Student: What are the two sequences?

Tutor: The target, a winged helix-turn-helix domain-containing protein from Pseudomonas, is: MDSTNQNINTCSTQSASIRSWLEAGKTITAGEALKQFSCFRLAARINDLRAEGMQISSRQIAVTNAQGKKVRVAEYELAKKVSA

The starting design, a 94-residue minibinder, is: SELSEEEKKILMEFLKENPEFQEKMFGAKGMYRKISDENAEELLSFSSREERMKHAKEMAKEVLEAFGLELDKRLIRALAKIIVKVVKEKMADS

Folding the sequences together gives this model.
Amino acid sequence: MDSTNQNINTCSTQSASIRSWLEAGKTITAGEALKQFSCFRLAARINDLRAEGMQISSRQIAVTNAQGKKVRVAEYELAKKVSA
Amino acid sequence: SELSEEEKKILMEFLKENPEFQEKMFGAKGMYRKISDENAEELLSFSSREERMKHAKEMAKEVLEAFGLELDKRLIRALAKIIVKVVKEKMADS
């Protein structure tokens, strides 16, 4: 048997998808995470990725919603190394 | 776990005013039906009802932000209760 303890809990589809998205040079917001990956907790996944060593920066951006209202949302992106 | 009469009224008025939100979240292919196992397991891992509601409110806030909608405390609480209900039903079917 096959009751051997297997470590299957290391695979996170949402975290892996968001990692690839950021590594491709794209930014992401809660709306994009929900639409692209059905992710309801983007901030939590960003925290997990940071704990894994990803250098992710964040900022607030203004977006105009469908009703014409400006709202502020968090936008995340992979931080680039800076050569000085 | 159940919405108060006030919460039901606020939710109904909100959905009437925001038909795109209603369809995309609660329609036949609505996103509340597609909450991932990862998010569901995380939410149910909290030891107390109060902790679960706190995190469900965070999920509700991100959903409202995704649609560019205003954050109303009573609406957030109503949506959070729905999220917990959906997650419990999803995990009970497994």

Student: Where does the binder sit?

Tutor: Mainly over the target's loop residues Phe40 and Arg41, with further contacts near its Ser12 and Gln14 and at Asn65, Gln67 and Lys69. Every structure and outcome here is a computed prediction, not a measurement. Each design is compared with the reference, the best so far, and substitutions always refer to the binder.

Student: Take Asn39 to Asp with Leu71 to Ala. Asn39, in helix 3, hydrogen-bonds to the target's Gln14 and Phe40 backbone; loop residue Leu71 has no lasting contact.

Tutor: Predicted affinity is far higher, and this becomes the reference. Asp39 keeps those bonds, while the binder's Lys34 and Glu62 now meet Phe40. A negative charge plausibly suits the target's nearby Arg41 and Arg45, though Ala71 may also contribute.

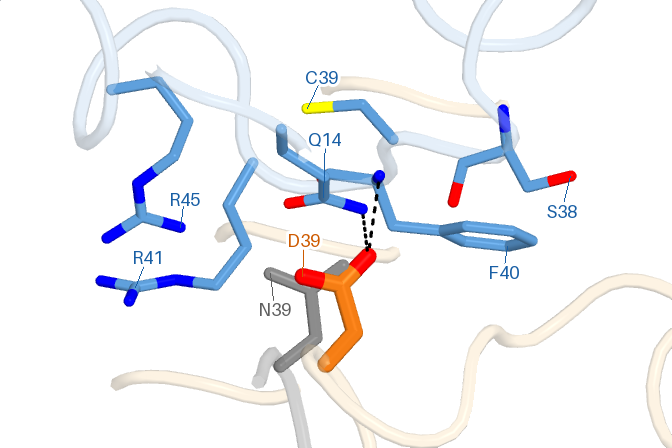
Asn39 to Asp near the target's Gln14, Phe40 and Arg41, with the old side chain gray, the new one orange and target residues blue. Throughout, dashed lines are the polar contacts of just the one model drawn; the discussion ignores those that don't recur across predictions.

Student: What about Val63 to Ile and Glu65 to Asp, in helix 4? Val63 rests on the target's Phe40; Glu65 touches its Ala30 and Val73 and hydrogen-bonds to the Ala74 backbone.

Tutor: The design ranks far lower, with no reliable binding position. Isoleucine may crowd Phe40, or the shorter aspartate may fall short of Ala74.

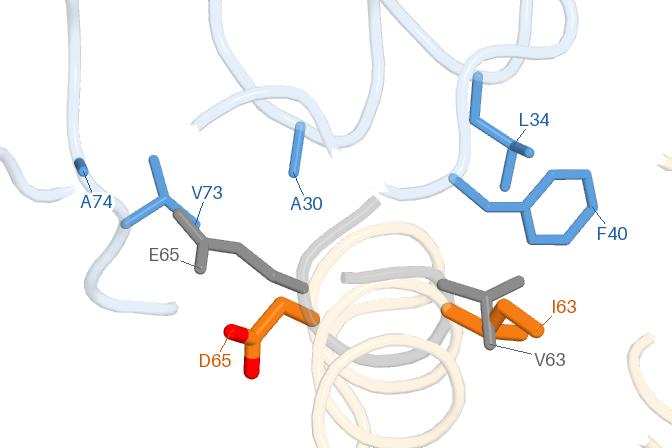
Val63 to Ile and Glu65 to Asp beside the target's Phe40, Val73 and Ala74.

Student: And two loop substitutions, Ile35 to Met and Glu70 to Pro? Ile35 lies against the target's Phe40, and Glu70 forms a salt bridge with its Lys69.

Tutor: Predicted affinity is much lower. Met35 still reaches Phe40, but the salt bridge goes, as does the binder's Lys34 contact with Phe40. The lost charge pair or the more flexible methionine could be responsible.

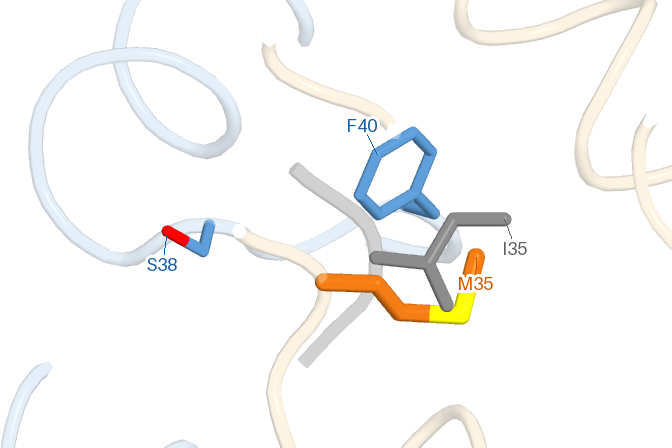
Ile35 to Met beside the target's Ser38 and Phe40.

Student: Glu42, in helix 3, pairs with the target's Arg41 and Arg45, and Glu70 with its Lys69. What of Glu42 to Asp with Glu70 to Arg?

Tutor: That ranks far lower, and the binder's placement becomes uncertain. Aspartate has less reach, while Arg70 would put a positive charge near a lysine.

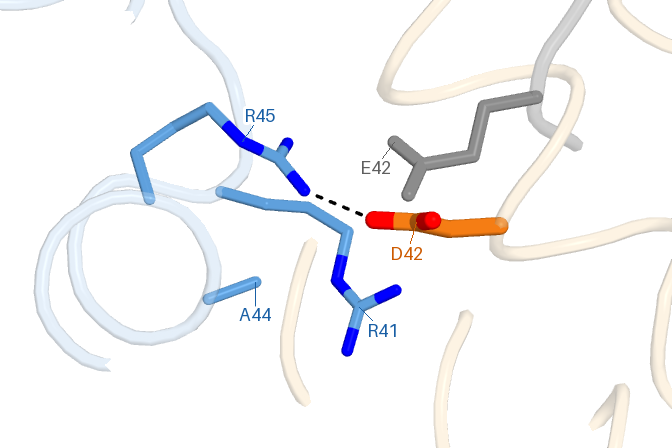
Glu42 to Asp near the target's Arg41 and Arg45.

Student: Suppose Glu42 to Asp comes with Glu65 to Thr, altering the partners of the target's arginines and its Ala74 backbone.

Tutor: Predicted affinity is again far lower, without a dependable pose. The shared Asp42 is a suspect, but threonine is also a poor stand-in for glutamate's reach and charge.

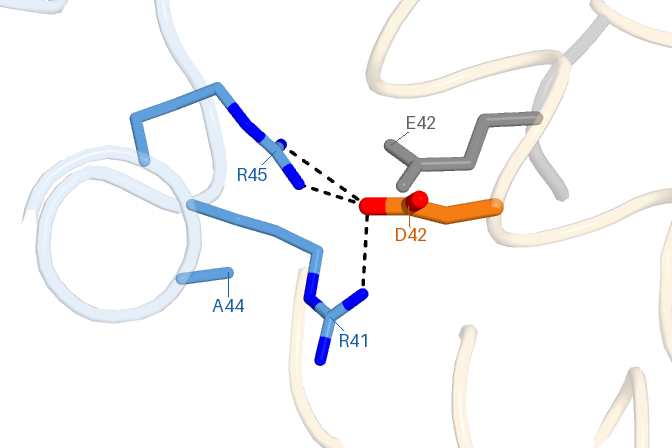
Glu42 to Asp with the target's Arg41, Ala44 and Arg45.

Student: How about Ile35 to Pro and Ser36 to Tyr? These loop residues touch the target's Phe40 and hydrogen-bond to its Gln14, respectively.

Tutor: The pair ranks far lower, and no clear complex emerges. Proline may distort the loop, and tyrosine may be too large for serine's place.

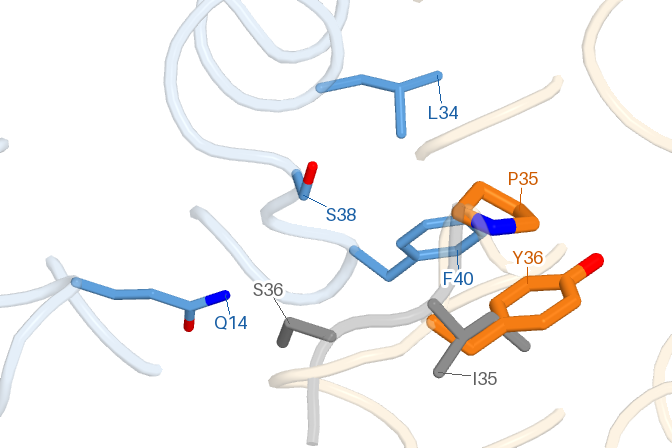
Ile35 to Pro and Ser36 to Tyr, overlaid on the earlier pose near the target's Gln14 and Phe40.

Student: Consider Glu42 to Arg, Met59 to Gly, Glu65 to Ile and Gly68 to Trp. On the target, Glu42 pairs with the arginines, Met59 in helix 4 covers Phe40 and Arg41, Glu65 bonds to Ala74, and Gly68's loop backbone bonds to Asn65.

Tutor: Predicted affinity is far lower, and the docking is unresolved. Charge reversal, lost packing and added bulk arrive together, so none can be singled out.

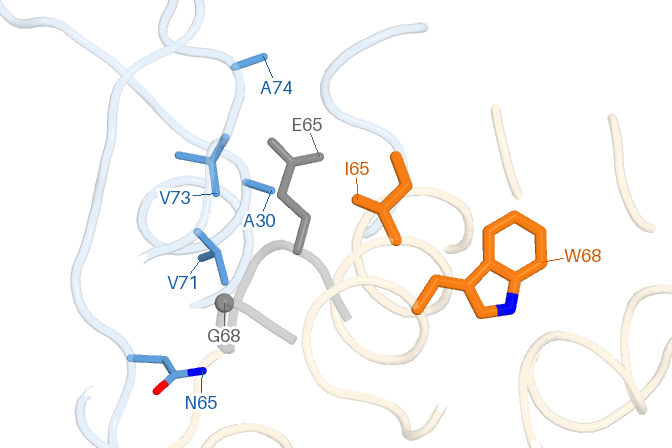
Glu65 to Ile and Gly68 to Trp, overlaid on the earlier pose near the target's Asn65, Val73 and Ala74.

Student: Neither Met31, in a loop, nor Leu79, in helix 5, holds a steady contact in the reference. What do Met31 to Leu and Leu79 to Ile do?

Tutor: The design ranks higher and takes over as reference. Leu31 settles against the target's Phe40, and the binder's Glu42 adds packing on Arg41. More hydrophobic cover for the ring is a plausible reason, though Ile79 could help from within the fold.

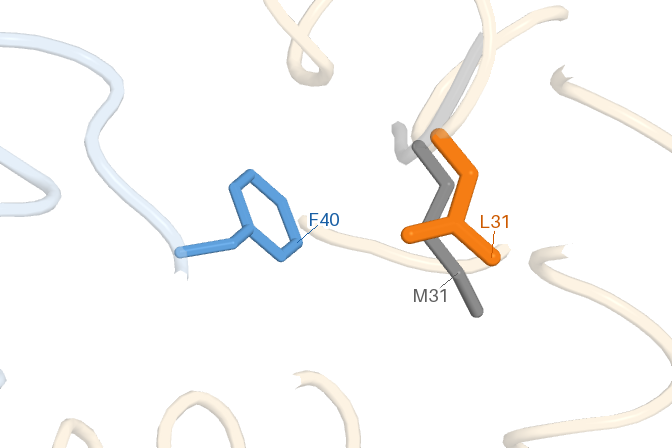
Met31 to Leu beside the target's Phe40.

Student: What about Ile35 to Phe and Met59 to Tyr? Both old residues touch the target's Phe40, and Met59 also its Arg41.

Tutor: This ranks much lower. The binder shifts, and both rings meet Arg41 instead of Phe40, with Tyr59 hydrogen-bonding to it. The aromatics may be too bulky to fit around Phe40.

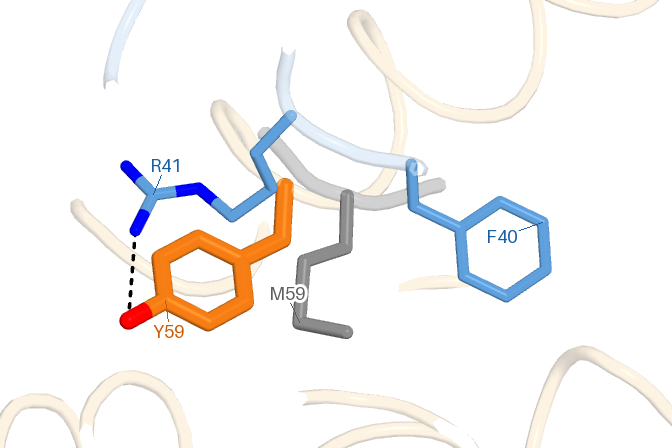
Met59 to Tyr beside the target's Phe40 and Arg41.

Student: Next, Glu62 to Asp and Gly68 to Ala. Glu62, in helix 4, lies along the target's Phe40 to Leu42 and bonds to the Leu42 and Ala43 backbone; Gly68 bonds to its Asn65.

Tutor: Predicted affinity is higher, so both carry forward. Ala68 keeps the backbone bond. The pose shifts: Asp62 and the binder's Asp39 form salt bridges with Arg41, and its Phe67 meets the target's Leu34. The charge pairing may outweigh the lost contacts, including Leu31's with Phe40.

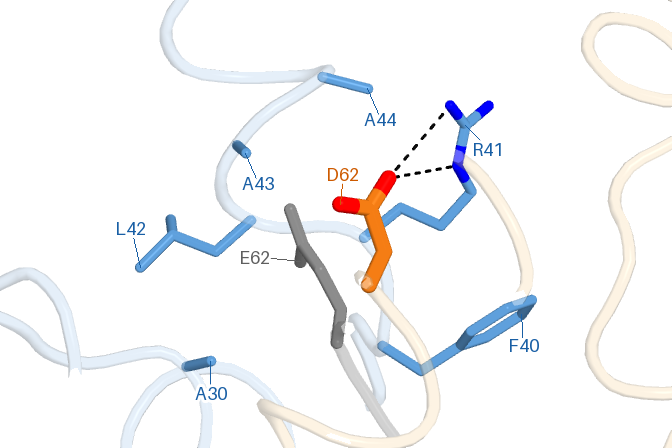
Glu62 to Asp among the target's Phe40, Arg41, Leu42 and Ala43.

Student: Now Glu17, in helix 1, grazes the target's Gln67, and Glu70 rests on its Val71. What of Glu17 to Asp with Glu70 to Leu?

Tutor: It ranks far lower, with no trustworthy placement. Those modest contacts do not explain so large a change.

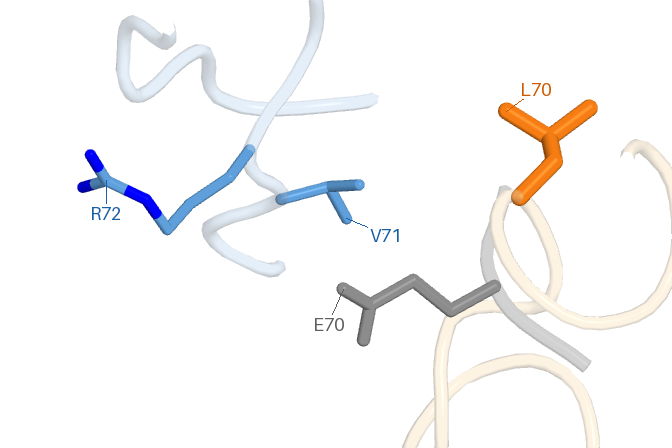
Glu70 to Leu, overlaid on the earlier pose near the target's Val71 and Arg72.

Student: Take Asn18 to Phe, Met25 to Phe, Phe67 to Arg and Glu70 to Met. On the target, loop residue Asn18 brushes Gln67, Met25 in helix 2 touches Phe40, Phe67 in helix 4 touches Leu34, and Glu70 meets Val71.

Tutor: Predicted affinity is far lower. The binder moves, and none of the new residues keeps a stable contact. Losing hydrophobic packing on Phe40 and Leu34 is a likely cost.

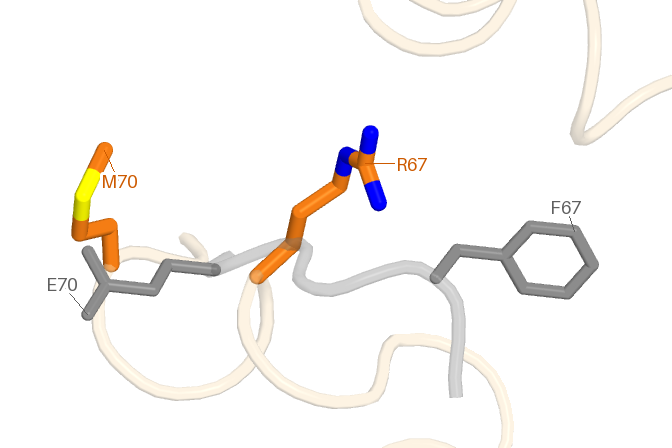
Phe67 to Arg and Glu70 to Met, with the old binder overlaid on the new pose and no target residue near enough to draw.

Student: And Ala66 to Pro with Ala68 to Ser? Ala66, in helix 4, sits against the target's Ala30 and Leu34; Ala68 bonds to its Asn65.

Tutor: The design ranks far lower, and its position is in doubt. Proline lacks the backbone hydrogen a helix needs and may disrupt this stretch, although serine's part is unknown.

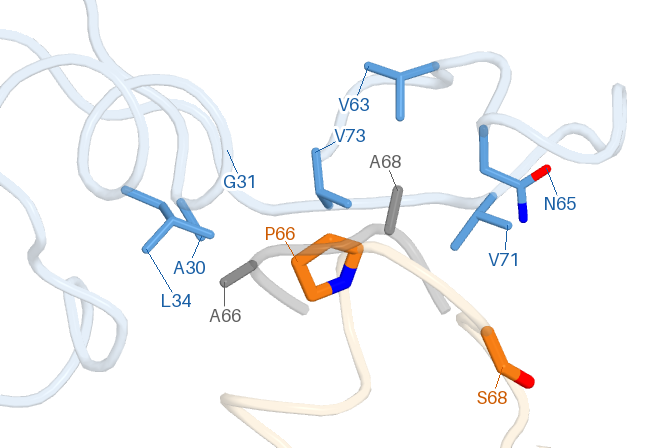
Ala66 to Pro and Ala68 to Ser, overlaid on the earlier pose near the target's Ala30, Leu34 and Asn65.

Student: What about Glu20 to Arg and Ile35 to Gln? Glu20, in helix 2, skims the target's Ala66, and Ile35 rests on its Phe40.

Tutor: Predicted affinity is lower. Arg20 stays marginal, while Gln35 and the binder's Lys34 lose Phe40, although Leu31 regains it. A polar amide probably suits the ring less than isoleucine does.

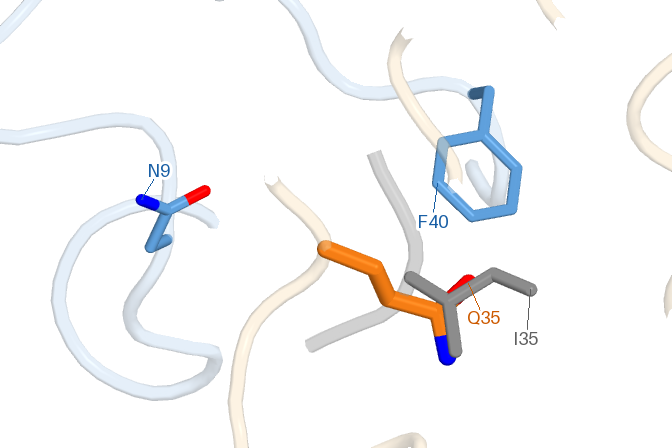
Ile35 to Gln near the target's Asn9 and Phe40.

Student: Consider Glu38 to Ser, Val63 to Ala, Glu70 to Pro and Lys88 to Arg. Glu38, in helix 3, touches the target's Cys11, Val63 its Phe40 and Glu70 its Val71; Lys88, in helix 5, has no regular partner.

Tutor: This ranks higher and is the new reference. Ser38 and Ala63 keep their partners, Pro70 and Arg88 make no steady contact, and the binder's Asp62 gains Phe40. A smaller residue at 63 may let the helix sit closer, but that is not isolated. Pro70, earlier paired with Met35, is tolerable in this setting.

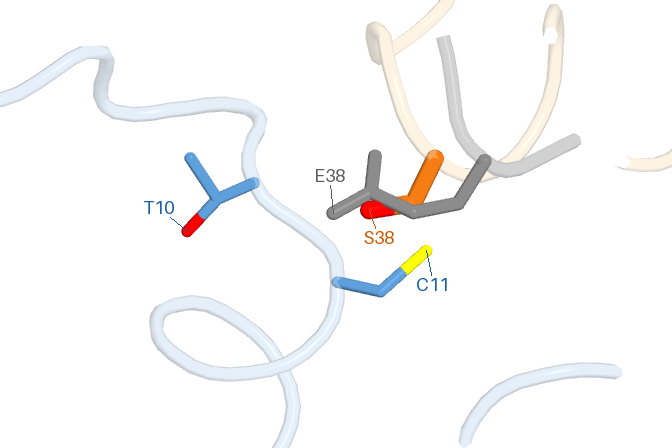
Glu38 to Ser beside the target's Thr10 and Cys11.

Student: How about Glu17 to Val and Glu65 to Leu? Glu17's backbone now bonds to the target's Gln67; Glu65 touches its Val73 and bonds to Ala74.

Tutor: Predicted affinity is much lower, and no convincing arrangement appears. Leucine's side chain cannot hydrogen-bond to Ala74, though Val17 may share the cost.

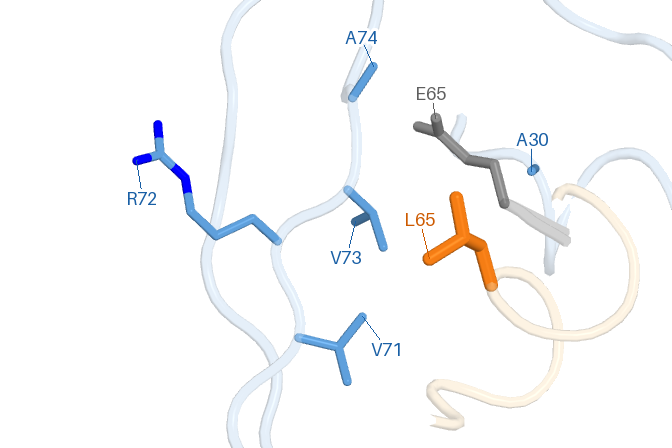
Glu65 to Leu near the target's Val73 and Ala74.

Student: What of Glu5 to Pro and Glu42 to Arg? Glu5, in helix 1, is off the interface, and Glu42 now only brushes the target's Arg41.

Tutor: The rank is about the same, so the reference stays. Neither new residue holds a contact. Position 42 seems dispensable by now, perhaps because the binder's Asp39 and Asp62 engage the arginines.

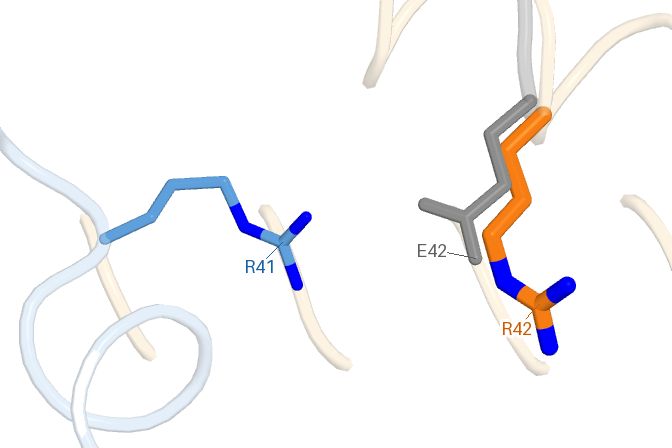
Glu42 to Arg near the target's Arg41.

Student: And Ser47 to Pro with His55 to Leu? Loop residue Ser47 has no steady partner, and His55, in helix 4, grazes the target's Arg41.

Tutor: Predicted affinity is essentially unchanged, and neither is kept. Pro47 stays clear and Leu55 only skims Arg41, as fits peripheral positions.

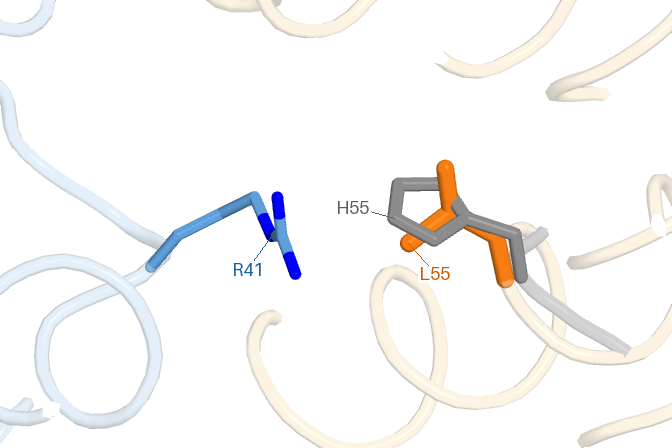
His55 to Leu near the target's Arg41.

Student: What about Asp62 to Arg and Ala68 to Asn? Asp62 touches the target's Phe40 and pairs with its Arg41; Ala68 bonds to its Asn65.

Tutor: The design ranks far lower, without a credible pose. Arginine facing Arg41 would turn attraction into repulsion, and Asn68 may add crowding.

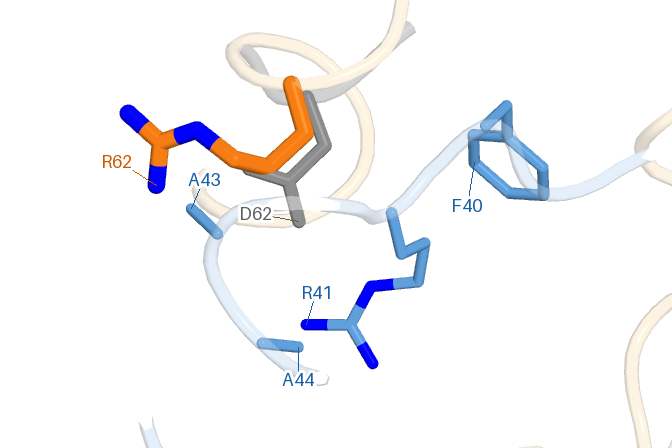
Asp62 to Arg, overlaid on the earlier pose near the target's Phe40 and Arg41.

Student: Which design is best overall?

Tutor: The one that introduces Ser38, Ala63, Pro70 and Arg88, while retaining Leu31, Asp39, Asp62, Ala68, Ala71 and Ile79. It ranks far above the start, with a confidently predicted interface: SELSEEEKKILMEFLKENPEFQEKMFGAKGLYRKISDSDAEELLSFSSREERMKHAKEMAKDALEAFALPADKRLIRAIAKIIVKVVREKMADS

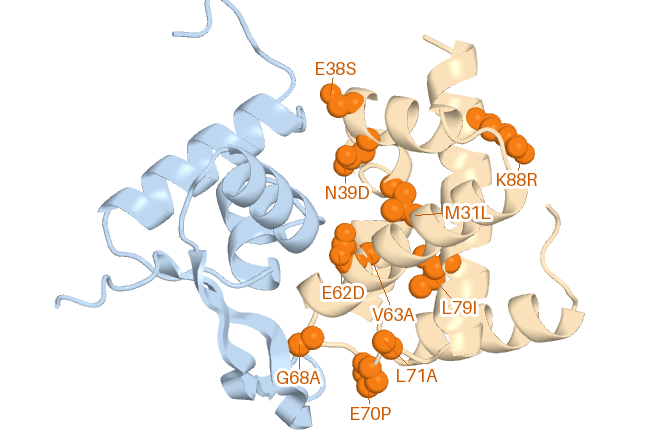
The final complex, with the target pale blue, the binder pale orange and side chains that differ from the start as orange spheres.

Student: So what does this target want from a binder?

Tutor: The predictions favor nonaromatic, hydrophobic packing around the target's Phe40, from the binder's Met25, Ile35 and a small Ala63, helped by the carbon chain of Lys34. They favor acids facing the target's arginines: Asp39 pairs with Arg41 and Arg45, and Asp62 with Arg41, while Met59 lies against it.

Further along, the binder's Ala66 and Phe67 cover the target's Leu34, Glu65 reaches its Ala74 backbone, and a small residue at 68 bonds through the backbone to its Asn65.

On the binder, the predictions argue against replacing Ile35 or Glu65, a positive charge at 62, proline at 66, aromatics crowding the Phe40 site, and anything larger than alanine at 68. Each warning comes from substitutions made in combination, so the individual attributions remain inferences.